# Mutations in a minibinder against a Paenibacillus nitroreductase

Target, a putative NAD(P)H nitroreductase from Paenibacillus: MSIKETIRGRRSTHNFKDTPITKEQVLGWLDDAVYAPNHGLRQPWRFIFIGEQGKEEYSDKLVESVIKLGKFKEGDEAQKQKYRDYVKHIPAFLIVVMPEDPRPNIWEEDVMAVSALVQNLQLLAWEDGVGMLWHTGAYIHQPFYRKALDIQPGEKIIGNLFIGYPDEVRPVRPRKEAAELLTEF

Starting binder, 64 residues: MTKEERIEEIVNMMAFELLMNDDLTEEEREAVHAALDETTDETAKAVAELFEKYTDVPAYDLDK

This is the structural model for those sequences.
């Protein structure tokens, strides 16, 4: 698969096959993804992997965090159980964490660097037939969730990557032609 | 897995993704909860349309 085919073909993946994702697969992709551009070689990233061994405990923390946000009807244990089942069927998660620089311009540069890394990672996985969803739900900012993952003061969760083999590859939605977006100075 | 069970699985996945979106109107949020309460042709189509509205993914064709 060419780099152009991978870039154009990669889709956010919302539904996954049961096939597990291993730490070794994720490490293999990360070893290349960390070559993302990053100003000052600050490498402003670290990762938490949740695979089969950690999924049950993590799922409990994620579900509790979402419940605390008030997303479910009061007292609706059936919806909560459906959500727990949904979370437990996601093959793996990768939590992407950034130390926050107090200087706003450096902070913005570091977010750009981490975002470049995440895109590298998604493309590398996609070349192996593995999809991701870069999830940024409000729960990632919640103190309970952060504490459960031992996120330190001064660290930001950039995203929660859901990882797995796609159950179905969805069609690409069209983009504007680049000529419509480009002006010449 | 039966066709009905697979449709319910997909509808629930879309609904849970939508529930995380703070931009839903109250009416839209009620429609998402209705689909989580019961998968019918009507609730499934409503959620699929909302999923396409709020994501970069085309609506699922739940009739296939």

Helices 1 and 2 of the binder meet a target patch that includes K71, F72, Q79, K82, Y83 and Y86. Helix 3 and the tail after it lie against target H14 and the loop carrying R170 and R173. All structures and effects described here are predictions, with no binding measurements behind them.

Each variant is made from and compared with the template, the best design so far. Mutations are always in the binder.

## R6K and F16M

In helix 1, R6 forms a salt bridge with target D167, while F16 rests against target F72, K82, Y83 and Y86. The double mutant underperforms in silico and is dropped. K6 makes no lasting contact, and M16 keeps three of these partners but loses F72. Either loss could be responsible.

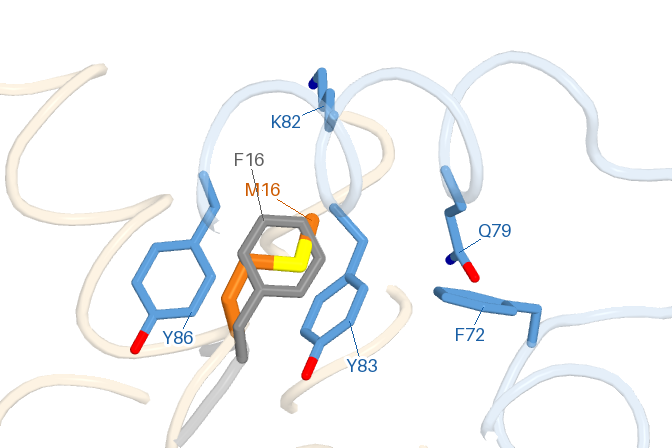
F16M near target F72, K82, Y83 and Y86, with the old side chain gray, the new one orange and target residues blue. Dashes in these pictures mark polar contacts in a single prediction; the text goes by what most predictions agree on, which may be fewer bonds.

## R6K and E8H

This variant alters two salt bridges from helix 1, R6 to target D167 and E8 to target K82. It performs about the same in silico, so the template stays. K6 holds the bridge this time, whereas H8 has no stable partner. The bridge to K82 appears dispensable.

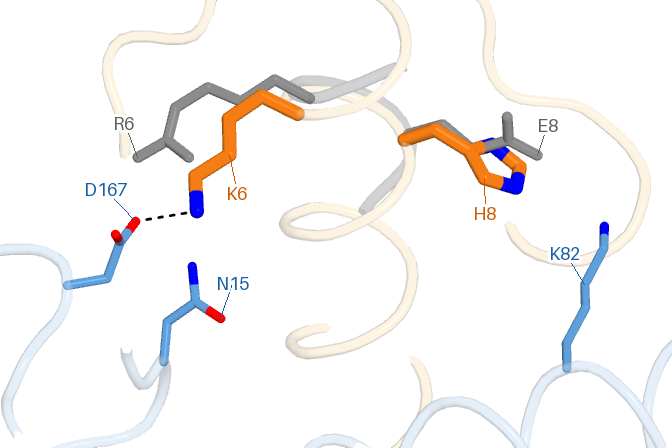
R6K and E8H with target N15, K82 and D167.

## F16L

Leucine alone replaces the ring that touches target F72, K82, Y83 and Y86. The result is expected to be a weaker binder and is set aside. Like methionine, L16 loses F72. A smaller aliphatic side chain probably cannot span this aromatic pocket as phenylalanine does.

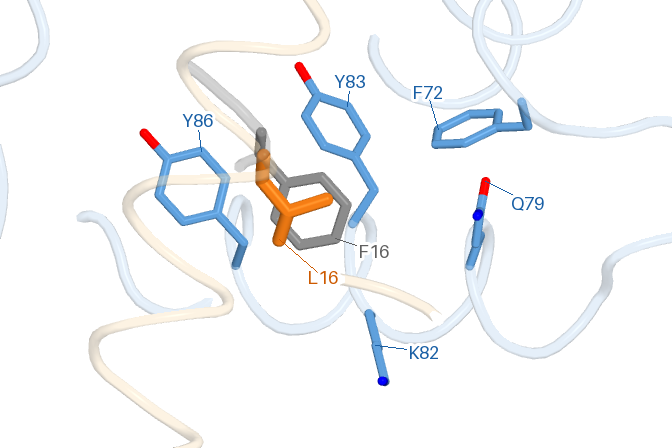
F16L among target F72, Q79, K82, Y83 and Y86.

## R6Y and F16Y

Tyrosine replaces both R6, the partner of target D167, and F16 in the aromatic pocket. The variant underperforms badly in silico and is discarded. It has no reliable bound arrangement from which to read contacts. The pocket may not accommodate an added hydroxyl, though R6Y could also contribute.

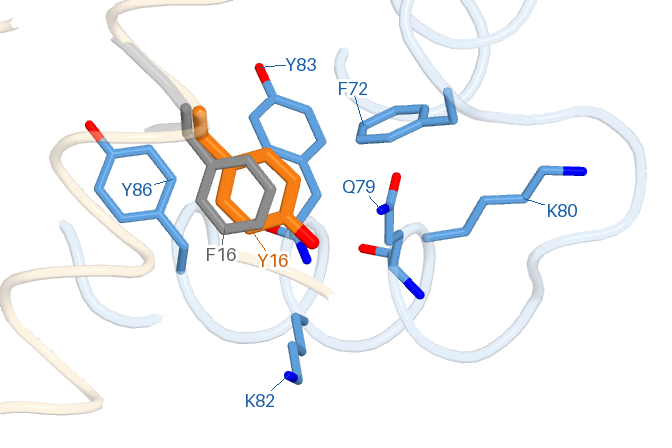
F16Y overlaid on the template's pose, near target F72, Y83 and Y86.

## L19M and L36Q

L19 in helix 1 leans on target F72. L36 in helix 2 touches target Q79 and hydrogen-bonds through its backbone to target K82. With both mutations, the design is expected to be a weaker binder, and neither is kept. Q36 gains hydrogen bonds to target Q79 and Y83, but M19 only grazes the surface, and binder F16 loses target F72 and K82. The polar gains seemingly fail to offset the looser packing.

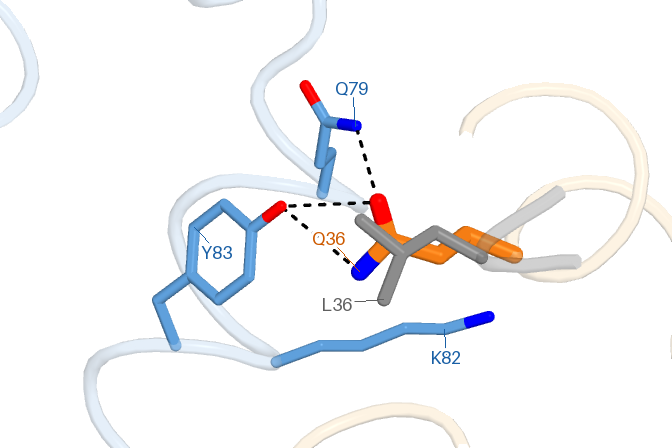
L36Q beside target Q79, K82 and Y83.

## E17D and E52D

Two glutamates each lose one methylene. E17 in helix 1 hydrogen-bonds to target H135, and the backbone of E52 in helix 3 bonds to target R173. This variant outperforms in silico and becomes the template.

D17 now sits against target H14, and D52 retains the backbone bond. Binder L19 gains target K71, while binder D56 and V57 reach target S12. The shorter side chains may let the binder settle more closely, although their individual effects are not separated.

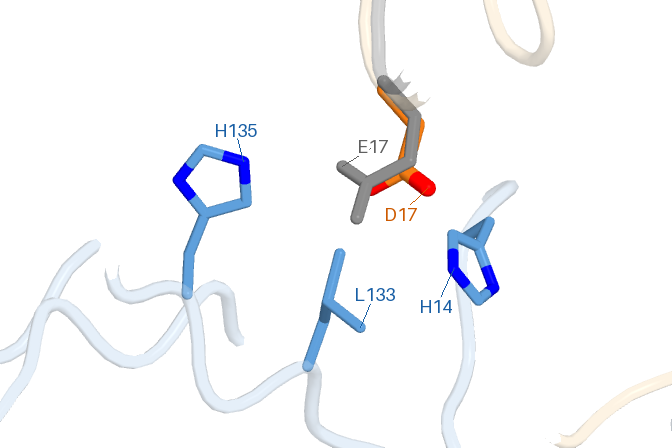
E17D with target H14, L133 and H135.

## L19H and V57W

L19 now contacts target K71 and F72, and V57 in the tail contacts target S12 and R170. The variant is expected to be a much weaker binder and is not retained. No dependable complex is predicted. Histidine adds polarity to a hydrophobic contact, and tryptophan may be too bulky for the valine's space.

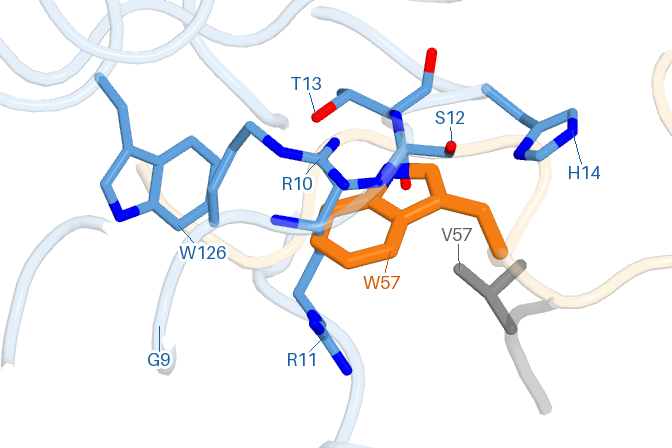
V57W overlaid on the template's pose, near target R11, S12, T13 and H14.

## L19Q and F51L

Here L19, against target K71 and F72, is mutated together with F51, which touches target H14 from helix 3. In silico the pair underperforms by a wide margin, leaving the template unchanged. The binder's placement is again uncertain. A polar amide at 19 and the loss of a ring at 51 could each weaken packing.

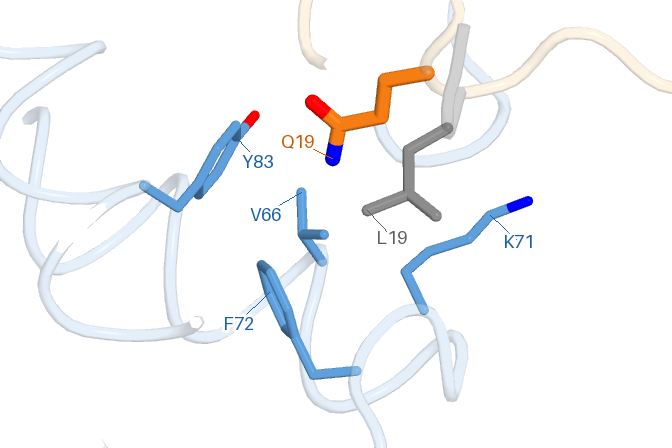
L19Q overlaid on the template's pose, with target V66, K71, F72 and Y83.

## M13I

M13 in helix 1 lies against target H14, N15 and Y86. The isoleucine variant is expected to be a stronger binder and is carried forward. I13 has the same partners, while binder H33 and D37 lose target K73, so the contacts do not explain the gain. A branched, less flexible side chain may fill this space at a lower entropic cost.

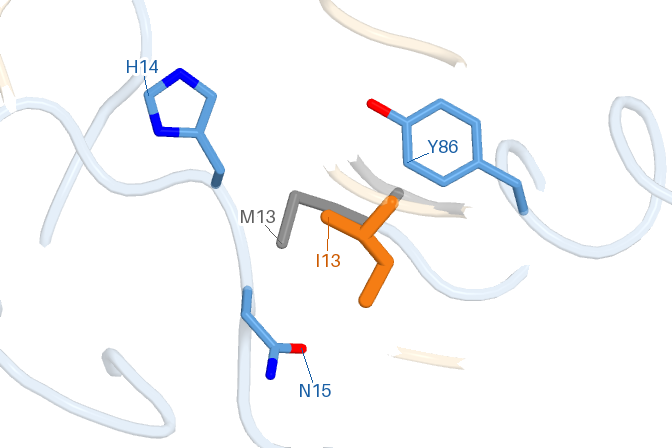
M13I against target H14, N15 and Y86.

## F16D

Aspartate takes the place of F16 among target F72, K82, Y83 and Y86. This variant is rejected after underperforming severely in silico. It yields no trustworthy pose. Removing the ring and burying a charge among aromatic residues is probably costly, even with target K82 nearby.

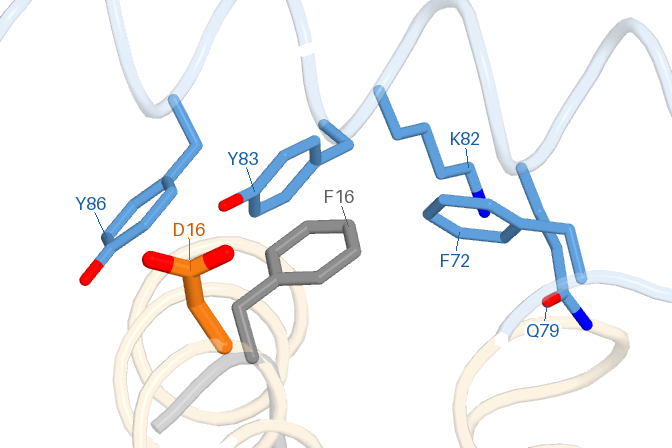
F16D overlaid on the template's pose, with target F72, K82, Y83 and Y86.

## F16M and D17W

These neighboring mutations affect F16 in the aromatic pocket and D17 against target H14. A far weaker binder is expected, and the template stands. The complex cannot be placed with confidence. Because the earlier F16M variant fell less far, crowding by tryptophan is a plausible added cause.

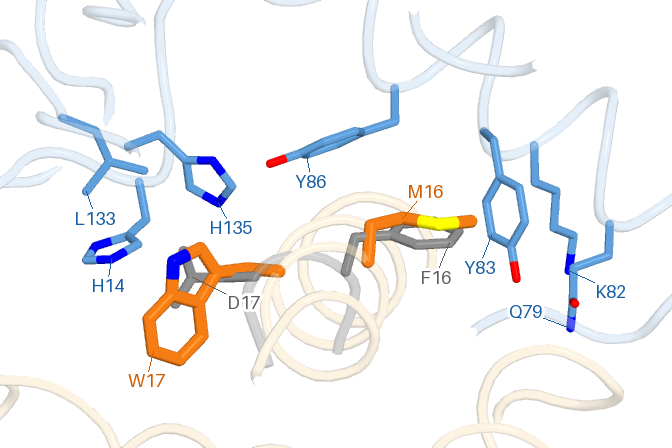
F16M and D17W near target H14, Y83, Y86, L133 and H135.

## D17L and D52E

D17, which touches target H14, becomes leucine, and D52, whose backbone bonds to target R173, reverts to glutamate. The variant underperforms heavily in silico and is dropped. L17 touches target H14 and L133, and E52 keeps the backbone bond, but binder D56 and V57 both lose target S12. The added hydrophobic contact apparently does not compensate for the disturbed tail.

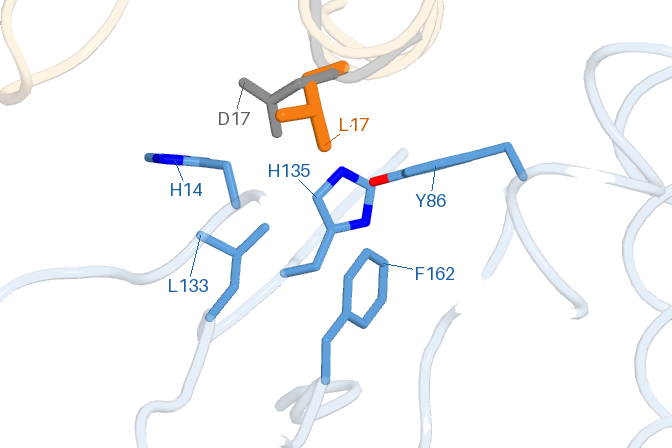
D17L near target H14, Y86, L133 and H135.

## D52S and V57A

D52 bonds through its backbone to target R173, and V57 fits against target R11, S12 and R170. Trimming both gives what is expected to be a much weaker binder, which is not adopted. S52 preserves the bond, but A57 merely brushes R173. Binder D56 also loses target S12, and binder F16 loses target F72. Alanine is probably too small to seat the tail, though the lost charge at 52 may matter too.

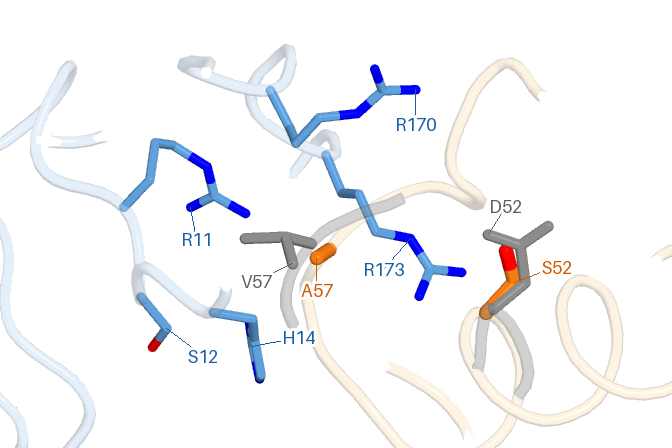
D52S and V57A with target R11, S12, H14, R170 and R173.

## E9K and A46K

Neither E9 in helix 1 nor A46 in helix 3 makes sustained contact with the target. The double lysine variant outperforms in silico and is the new template.

K9 only skims target N15, and K46 has no steady target partner. Elsewhere, binder V57 gains target H14, binder Y60 hydrogen-bonds to H14 and touches target E168, and binder R6 loses its salt bridge. The benefit is probably indirect, perhaps from reducing the acidic binder's net charge.

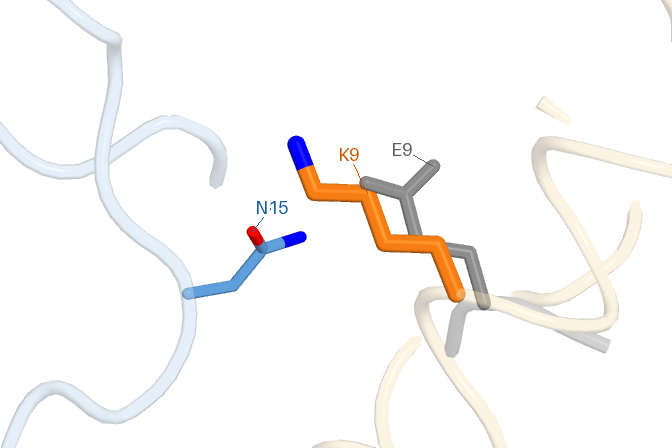
E9K beside target N15.

## F51Y and D61R

F51 rests on target H14. D61 in the tail makes a backbone hydrogen bond to target E168, despite their like charges. The variant is expected to be a far weaker binder, so both mutations are discarded. Y51 hydrogen-bonds to H14 instead of packing on it, and R61 forms no lasting contact, even with a charge complementary to E168. Binder L19, M20 and V57 each lose a partner, suggesting a wider shift in the fit.

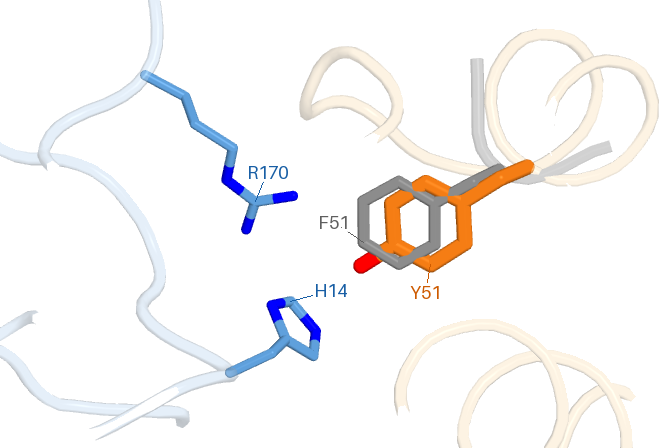
F51Y with target H14 and R170.

## F16M and K64N

F16 occupies the aromatic pocket, while the terminal K64 has only marginal contact with target E168. This combination underperforms in silico and is not kept. M16 again loses target F72, and N64 has no stable contact. Binder V57 also loses target H14, and binder Y60 loses a hydrogen bond to it. The recurring loss of F72 points to position 16 as the likelier cause.

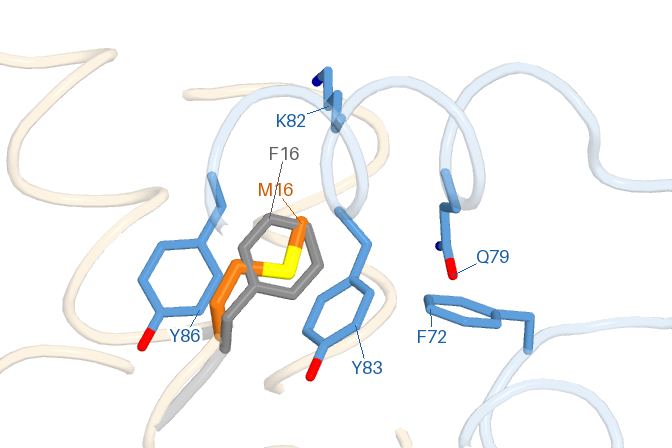
F16M with target F72, Q79, K82, Y83 and Y86.

## Final design

The best design carries E9K, M13I, E17D, A46K and E52D: MTKEERIEKIVNIMAFDLLMNDDLTEEEREAVHAALDETTDETAKKVAELFDKYTDVPAYDLDK

It far outperforms the starting binder in silico, and its interface is predicted with confidence.

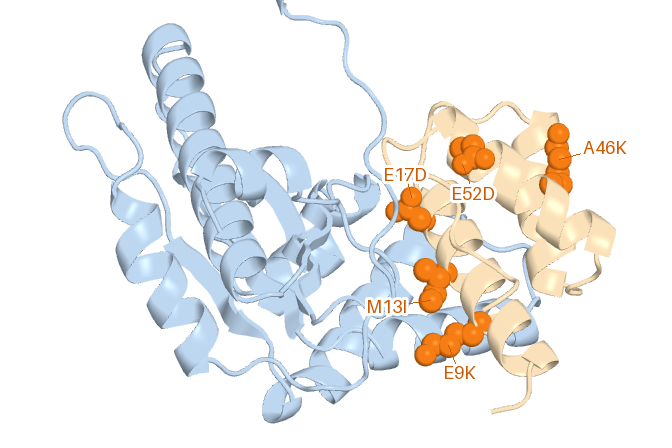
The final complex, with the target pale blue, the binder pale orange and side chains that differ from the start as orange spheres.

## What the target wants from a binder

The predictions favor phenylalanine at binder position 16, spanning target F72, K82, Y83 and Y86. Leucine and aspartate each underperform there as single mutations, as does every variant containing methionine or tyrosine. They also favor isoleucine over methionine at 13, against target H14, N15 and Y86.

Evidence for other positions comes from paired mutations and is less certain. It supports leucine at 19 against target K71 and F72, and a short aspartate at 17 rather than a large hydrophobic residue. Target H14 is best served by phenylalanine at 51 and a medium-sized valine at 57, with tyrosine at 60 packing and hydrogen-bonding alongside. Aspartate at 52 and lysines at 9 and 46 accompany predicted gains without forming substantial new side-chain contacts.

The final interface also includes binder M20 against target V66, K71 and H135, binder H33, L36 and D37 around target Q79, and backbone bonds from helix 3 and the tail to target E168, R170 and R173. The salt bridges from binder positions 6 and 8 appear expendable. The predictions argue against polar residues at 16 and 19, large size changes at 57, and trading close packing for extra hydrogen bonds.